Mutating a nanobody against a bacterial PglD N-terminal domain-containing protein

The target is a bacterial PglD N-terminal domain-containing protein: MNKINIVICGISDAAEIFYLATIESGLIVAGVVDDSMAGKKWLNFPVNEVASLKDNTKYDFIIIGDIDNCYELAKQLSDLSISDDMYQVCTGLTD

The starting nanobody, numbered sequentially rather than by an antibody scheme: QVQLQESGGGLVQPGGSLRLSCAASGTSGIRLLLGWYRQAPGKERELVASILGPILTNYAESVEGRFTISRDNVKNTLYLQMNSLKPEDTAMYYCRDLVADSWGQGTQVTVSS

The two are predicted to dock like this:
Amino acid sequence: MNKINIVICGISDAAEIFYLATIESGLIVAGVVDDSMAGKKWLNFPVNEVASLKDNTKYDFIIIGDIDNCYELAKQLSDLSISDDMYQVCTGLTD
Amino acid sequence: QVQLQESGGGLVQPGGSLRLSCAASGTSGIRLLLGWYRQAPGKERELVASILGPILTNYAESVEGRFTISRDNVKNTLYLQMNSLKPEDTAMYYCRDLVADSWGQGTQVTVSS
């Protein structure tokens, strides 16, 4: 059975927590996108631009990893015509 | 802090069904990634099923097709429907909020004739 492939969008301290939770739940991190880190590596993943998600569709869900910029990132995803059901709305993401 | 309480365990015959519940309370609002784990005596705790967001589910190979994880956001409750139960499913079952790294106390499931 194919595993569910996750992209982490937005790098922050919270993104590492989401990464760990993802792998511990048996999901696969297939990619990482962040405009400020594009071209670099994060946790040994090559980081691509957020816009690359429009052309690369080999993922099942997007976790927004930068809580402080969650609404801006959600808007970017919406502007790329990525369906609302492909990521969680930011409401209720803070402790 | 999120507090988790499992219920619904019990004794059931092979081939039977049980539905586990995990009620969540407290101050955590994220609840992005939730899961069920189990631990049989003398074995390590293992992931049984997880749910990401509203609908993305993942299952251990040993339970796929027999168990269904689901959630009710109004009741703030996570469920595990367990069908076609086998003696190998005997274990203490725990729910977990993976982002908050919080565990319930566990509920015992025993499958025995």

All structures and effects below are a model's predictions, plausible but unconfirmed by experiment.

1. The starting nanobody is the template until a better design replaces it. T57->I changes a CDR2 residue that only grazes target I4. Predicted affinity decreases. Isoleucine grazes I4 just as lightly, so the contacts do not explain the loss.

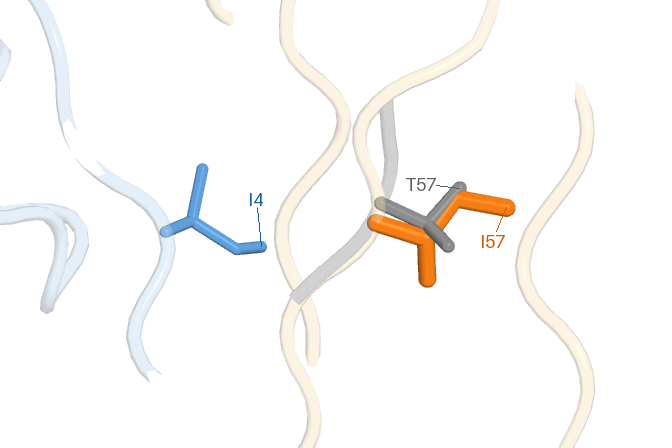
T57->I beside target I4, with the old side chain gray, the new one orange and the target blue. In every panel, a dashed line is a polar contact in that particular model; only those that persist from model to model count as bonds in the text.

2. I30->Q, L52->Y and L56->T replace three aliphatic residues: I30 rests on target L93, L52 on target I6, L27, F61 and I63, and L56 on target I4 and F61. The design is expected to be a much weaker binder. It has no reliable bound position. Polar groups probably suit these greasy surfaces poorly, but no single mutation can be blamed.

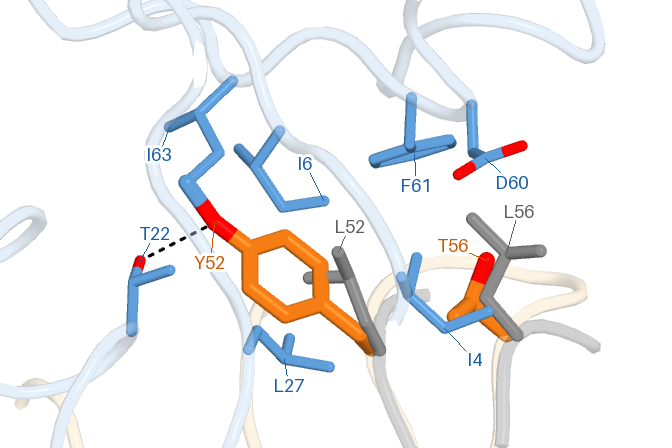
L52->Y and L56->T among target I4, I6, L27, F61 and I63.

3. I30->N, L32->F and R96->G come together. I30 touches target L93, L32 lies against target F18, I63 and Q88, and R96 forms a salt bridge with target E24. Predicted affinity decreases sharply, and the docking becomes uncertain. Glycine cannot keep the salt bridge, a plausible cause that is not tested alone.

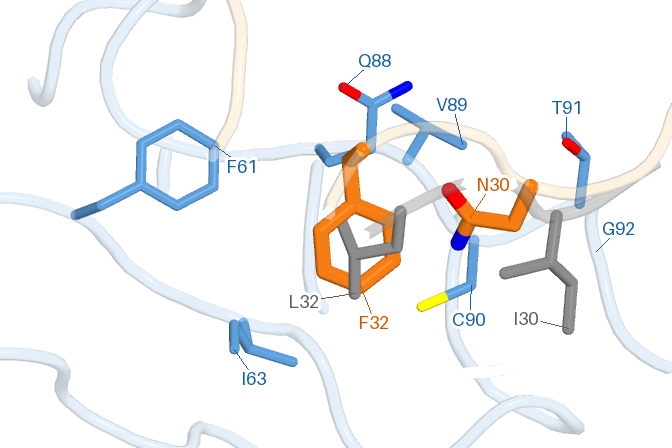
L32->F and I30->N near target F61, I63 and Q88 through G92.

4. L52->R changes only the leucine nestled among target I6, L27, F61 and I63. This is expected to be a far weaker binder. No convincing complex emerges, presumably because a hydrophobic cluster offers nothing to compensate for burying a charge.

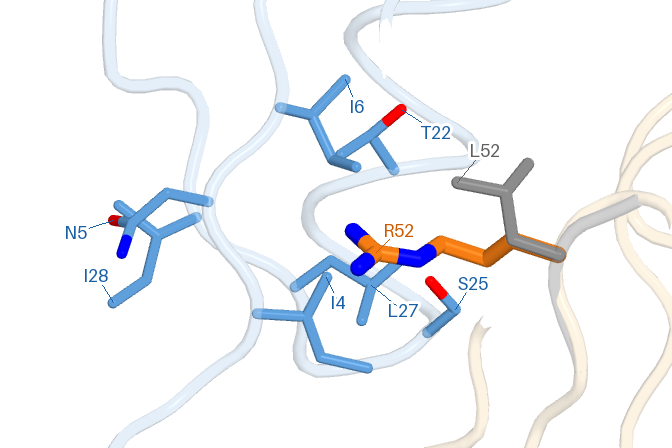
L52->R, overlaid on the template's pose, near target I6, T22 and L27.

5. L32->V, L33->S and L52->F alter three leucines. L32 meets target F18, I63 and Q88, L33 covers A21 and S25 on a target helix, and L52 fills the hydrophobic cluster. Predicted affinity falls steeply, leaving the binding mode unresolved. Shrinking two side chains while enlarging another may spoil the fit, though the effects cannot be separated.

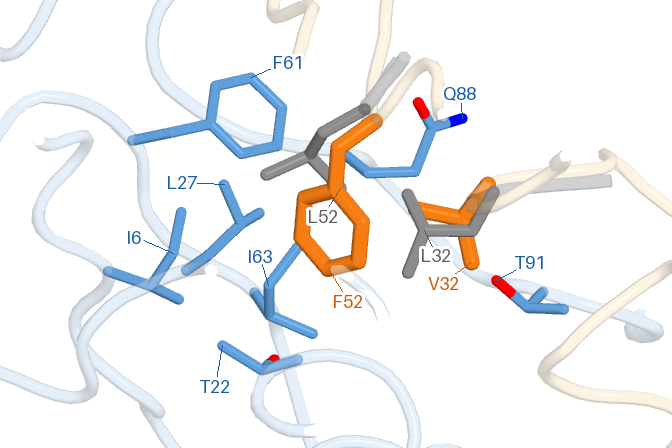
L52->F and L32->V with target I6, L27, F61, I63 and Q88.

6. L32->K puts lysine where the CDR1 leucine contacts target F18, I63 and Q88. The design is expected to be a weaker binder. Its placement is too uncertain to assign contacts, but a charged amine is probably unwelcome beside F18 and I63.

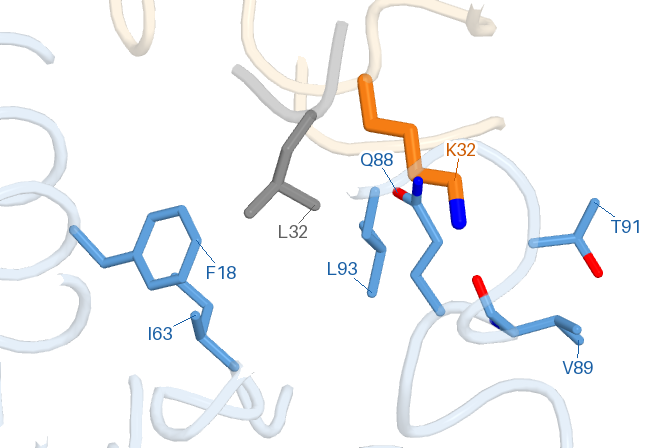
L32->K, overlaid on the template's pose, near target F18, I63 and Q88.

7. S50->N changes a CDR2 serine that hydrogen-bonds to the backbone of target S25. Predicted affinity decreases greatly, and the nanobody finds no dependable orientation. Asparagine can also form hydrogen bonds, so the likely trouble is its extra length where the two proteins approach closely.

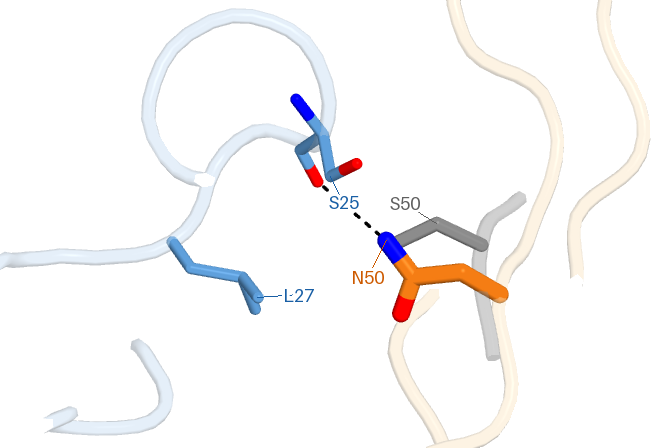
S50->N beside target S25 and L27.

8. L32->Y offers a phenolic ring to the leucine's partners, target F18, I63 and Q88. A weaker binder is expected. With no trustworthy complex to inspect, the ring's bulk and its polar hydroxyl are both possible causes.

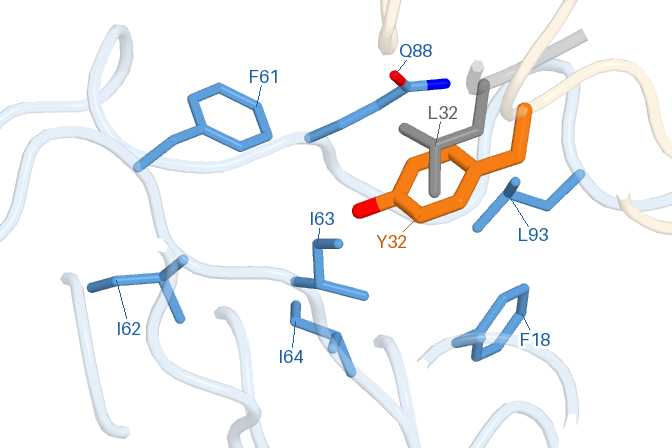
L32->Y among target F18, F61, I63 and Q88.

9. I30->L, T57->I and L98->V are combined. I30 leans on target L93, T57 brushes target I4, and L98 in CDR3 spans target A21, E24 and S25. Predicted affinity decreases. L30 has no lasting contact, I57 still brushes I4, and V98 reaches only A21. Reduced coverage of the helix may contribute, although T57->I is already unfavorable alone.

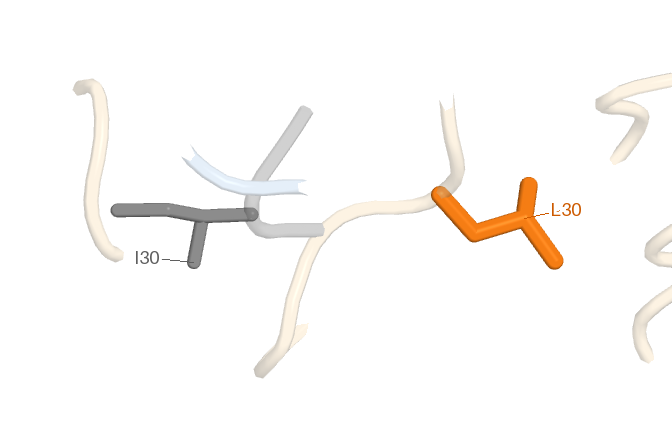
I30->L, with the template overlaid on the new pose and no target residue close enough to draw.

10. L32->F exchanges the leucine against target F18, I63 and Q88 for a plain aromatic ring. Predicted affinity is essentially unchanged, and the template stays. F32 keeps F18 and Q88, but both it and binder L52 lose target I63. A ring thus seems tolerable here, which points to the hydroxyl as tyrosine's problem and to the other mutations in design 3.

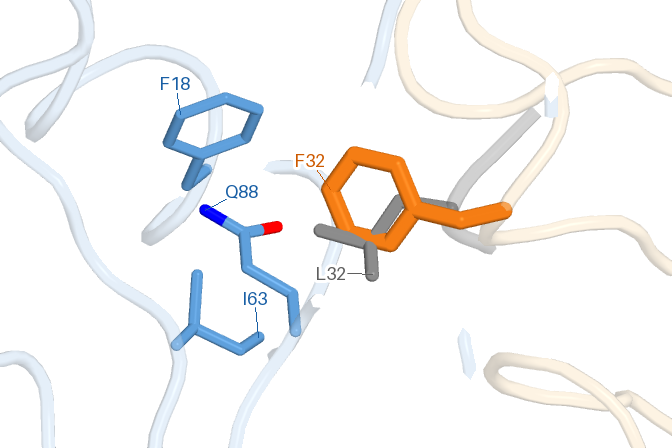
L32->F with target F18, I63 and Q88.

11. S28->Q, L52->Y and V99->N touch all three CDRs. S28 hydrogen-bonds to target D95, L52 occupies the hydrophobic cluster, and V99 sits on target F18. The design is expected to be a much weaker binder and cannot be placed with confidence. It shares L52->Y with design 2, which casts suspicion on that mutation without isolating it.

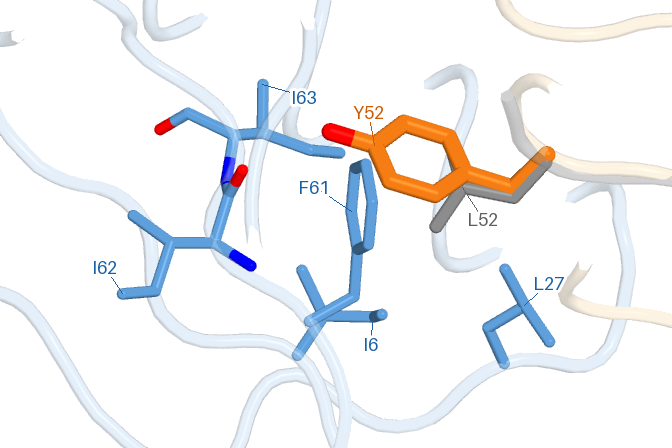
L52->Y, overlaid on the template's pose, among target I6, L27, F61 and I63.

12. L52->P substitutes proline for the leucine contacting target I6, L27, F61 and I63. Predicted affinity decreases, and the bound arrangement is ill defined. Although nonpolar, proline is short and constrains the backbone, so it probably cannot fill the cluster as leucine does.

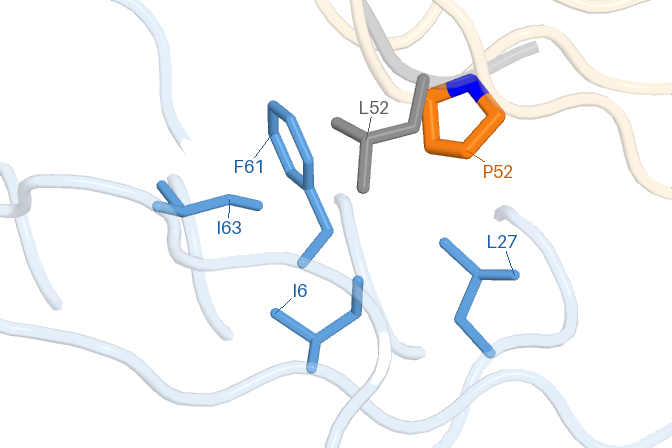
L52->P facing target I6, L27, F61 and I63.

13. L98->F enlarges the CDR3 residue lying across target A21, E24 and S25. Predicted affinity increases greatly, and this design becomes the template. F98 touches the same three residues. Its broad, flat ring probably covers this face of the helix more fully, since the small side chains of A21 and S25 leave room for it.

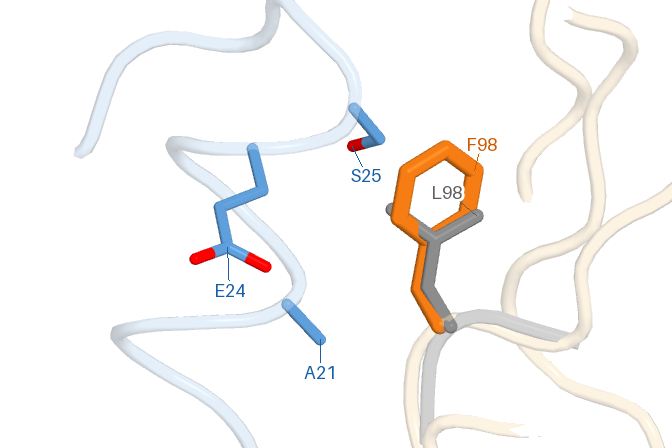
L98->F against target A21, E24 and S25.

14. S28->F, I55->R and L56->I are made on the F98 template, where S28 and I55 have no steady partners and L56 contacts target I4, D60 and F61. The result is expected to be a stronger binder, and all three mutations pass into the template. R55 hydrogen-bonds to the backbones of target D60 and D85, I56 lies against target I4, L27 and F61, and F28 just skims target G92. Arginine's long reach and hydrogen-bond donors offer an attractive explanation, but the gain belongs to the set.

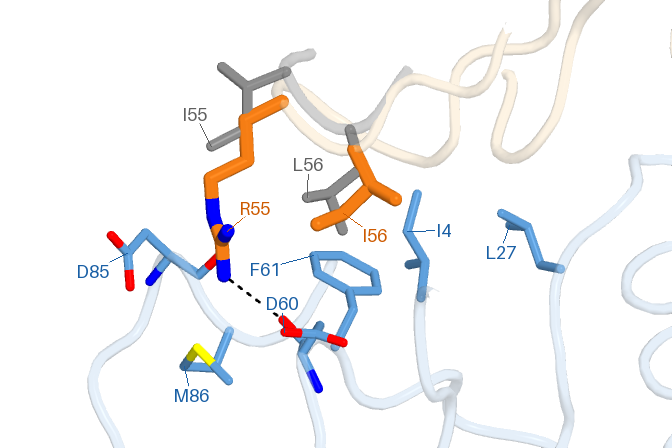
L56->I and I55->R with target I4, L27, D60, F61 and D85.

15. L32->T and I56->Y change the leucine on target F18, I63 and Q88 and the isoleucine on target I4, L27 and F61. Predicted affinity drops sharply. T32 retains only Q88, while Y56 trades L27 for target D60, bonding to its backbone. Binder R55 loses its own bond to D60, and binder L33 and N58 no longer pack against target S25 and L27, respectively. The new hydrogen bond apparently cannot repay this widespread loosening, which either mutation might cause.

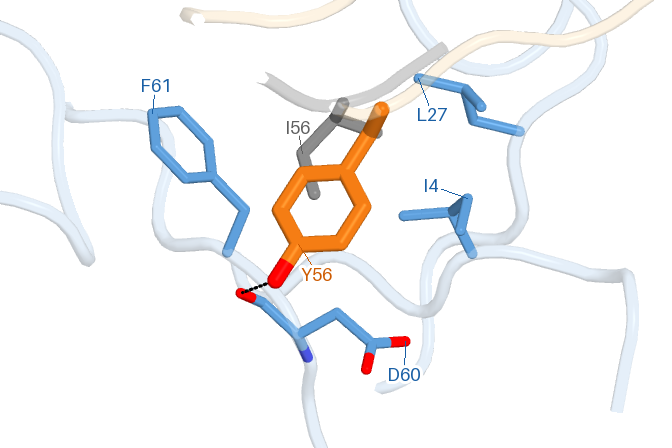
I56->Y near target I4, L27, D60 and F61.

16. Y59->R changes a residue with no persistent target contact, and V99->N changes the valine on target F18. The design is expected to be a far weaker binder. R59 gains no partner and N99 still meets F18, so the contacts give no clear explanation. An amide may be poorly satisfied against the aromatic ring, or losing Y59 may unsettle CDR2.

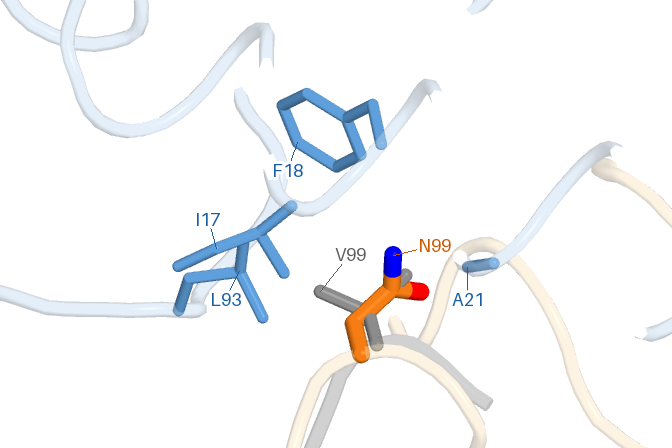
V99->N beside target I17, F18, A21 and L93.

17. I30->V and R31->H alter two lightly engaged CDR1 residues. In this template I30 grazes target Q88, C90, T91 and G92, and R31 grazes Q88 and T91. Predicted affinity stays about level, and neither mutation is kept. V30 brushes target L93, H31 has no steady partner, and binder L32 loses target I63. The glancing contacts at 30 and 31 probably contribute little.

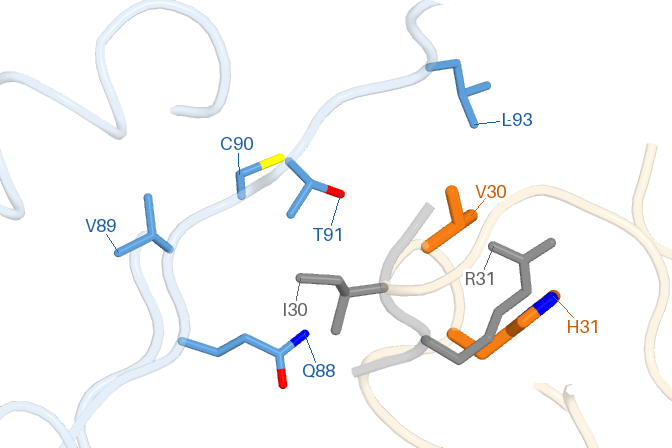
I30->V and R31->H near target Q88, C90, T91 and L93.

18. I30->L and T57->R replace the isoleucine skimming target Q88 and C90 through G92 and the threonine brushing target I4. Predicted affinity increases, and both mutations are carried forward. L30 only grazes G92 and R57 only grazes I4, so direct contacts do not account for the gain. Added positive charge may complement this acidic target from a distance, but neither mutation is tested alone.

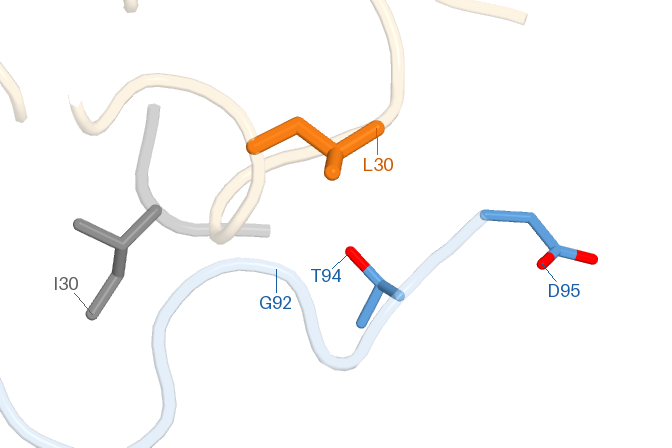
I30->L, with the template overlaid on the new pose, near target G92, T94 and D95.

The best design is number 18, which carries S28->F, I30->L, I55->R, L56->I, T57->R and L98->F. Its interface is modelled with confidence, and it is expected to be a much stronger binder than the starting nanobody.

Its sequence: QVQLQESGGGLVQPGGSLRLSCAASGTFGLRLLLGWYRQAPGKERELVASILGPRIRNYAESVEGRFTISRDNVKNTLYLQMNSLKPEDTAMYYCRDFVADSWGQGTQVTVSS

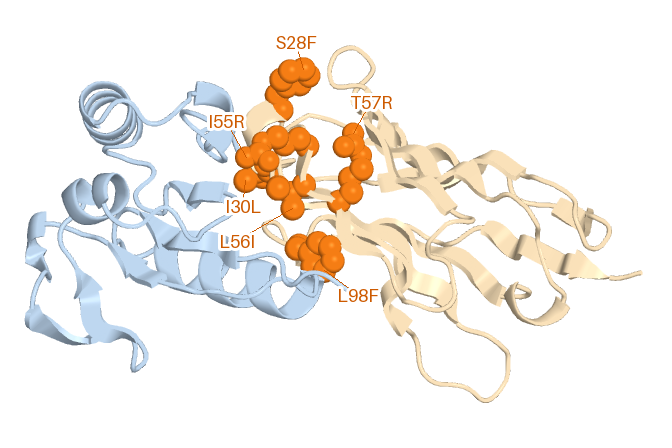
The final complex, with the target pale blue, the binder pale orange and the mutated side chains as orange spheres.

The predictions favor a binder that covers the target's helix and the neighboring hydrophobic cluster with well-fitted nonpolar side chains. On the helix, phenylalanine at binder position 98 gives the one gain traceable to a single mutation, lying over target A21, E24 and S25. Binder L33, L47 and V99 extend that coverage. In the cluster of target I6, L27, F61 and I63, leucine at binder position 52 fares better than every replacement tried, with binder P54 and I56 alongside on F61. Position 32, facing target F18, I63 and Q88, accepts leucine or phenylalanine.

Around this core, the favored design places polar groups where they have partners. Binder S50 bonds to the backbone of target S25, N58 to the backbones of S25 and G26, and R55 to those of D60 and D85, while R96 pairs with target E24. Peripheral positions 28, 30 and 31 appear more forgiving. The predictions argue against arginine or proline at 52, lysine or tyrosine at 32, asparagine in place of the small serine at 50, and isoleucine at 57. Less directly, from combined mutations, they also discourage removing R96, shrinking residue 98 or making residue 99 polar.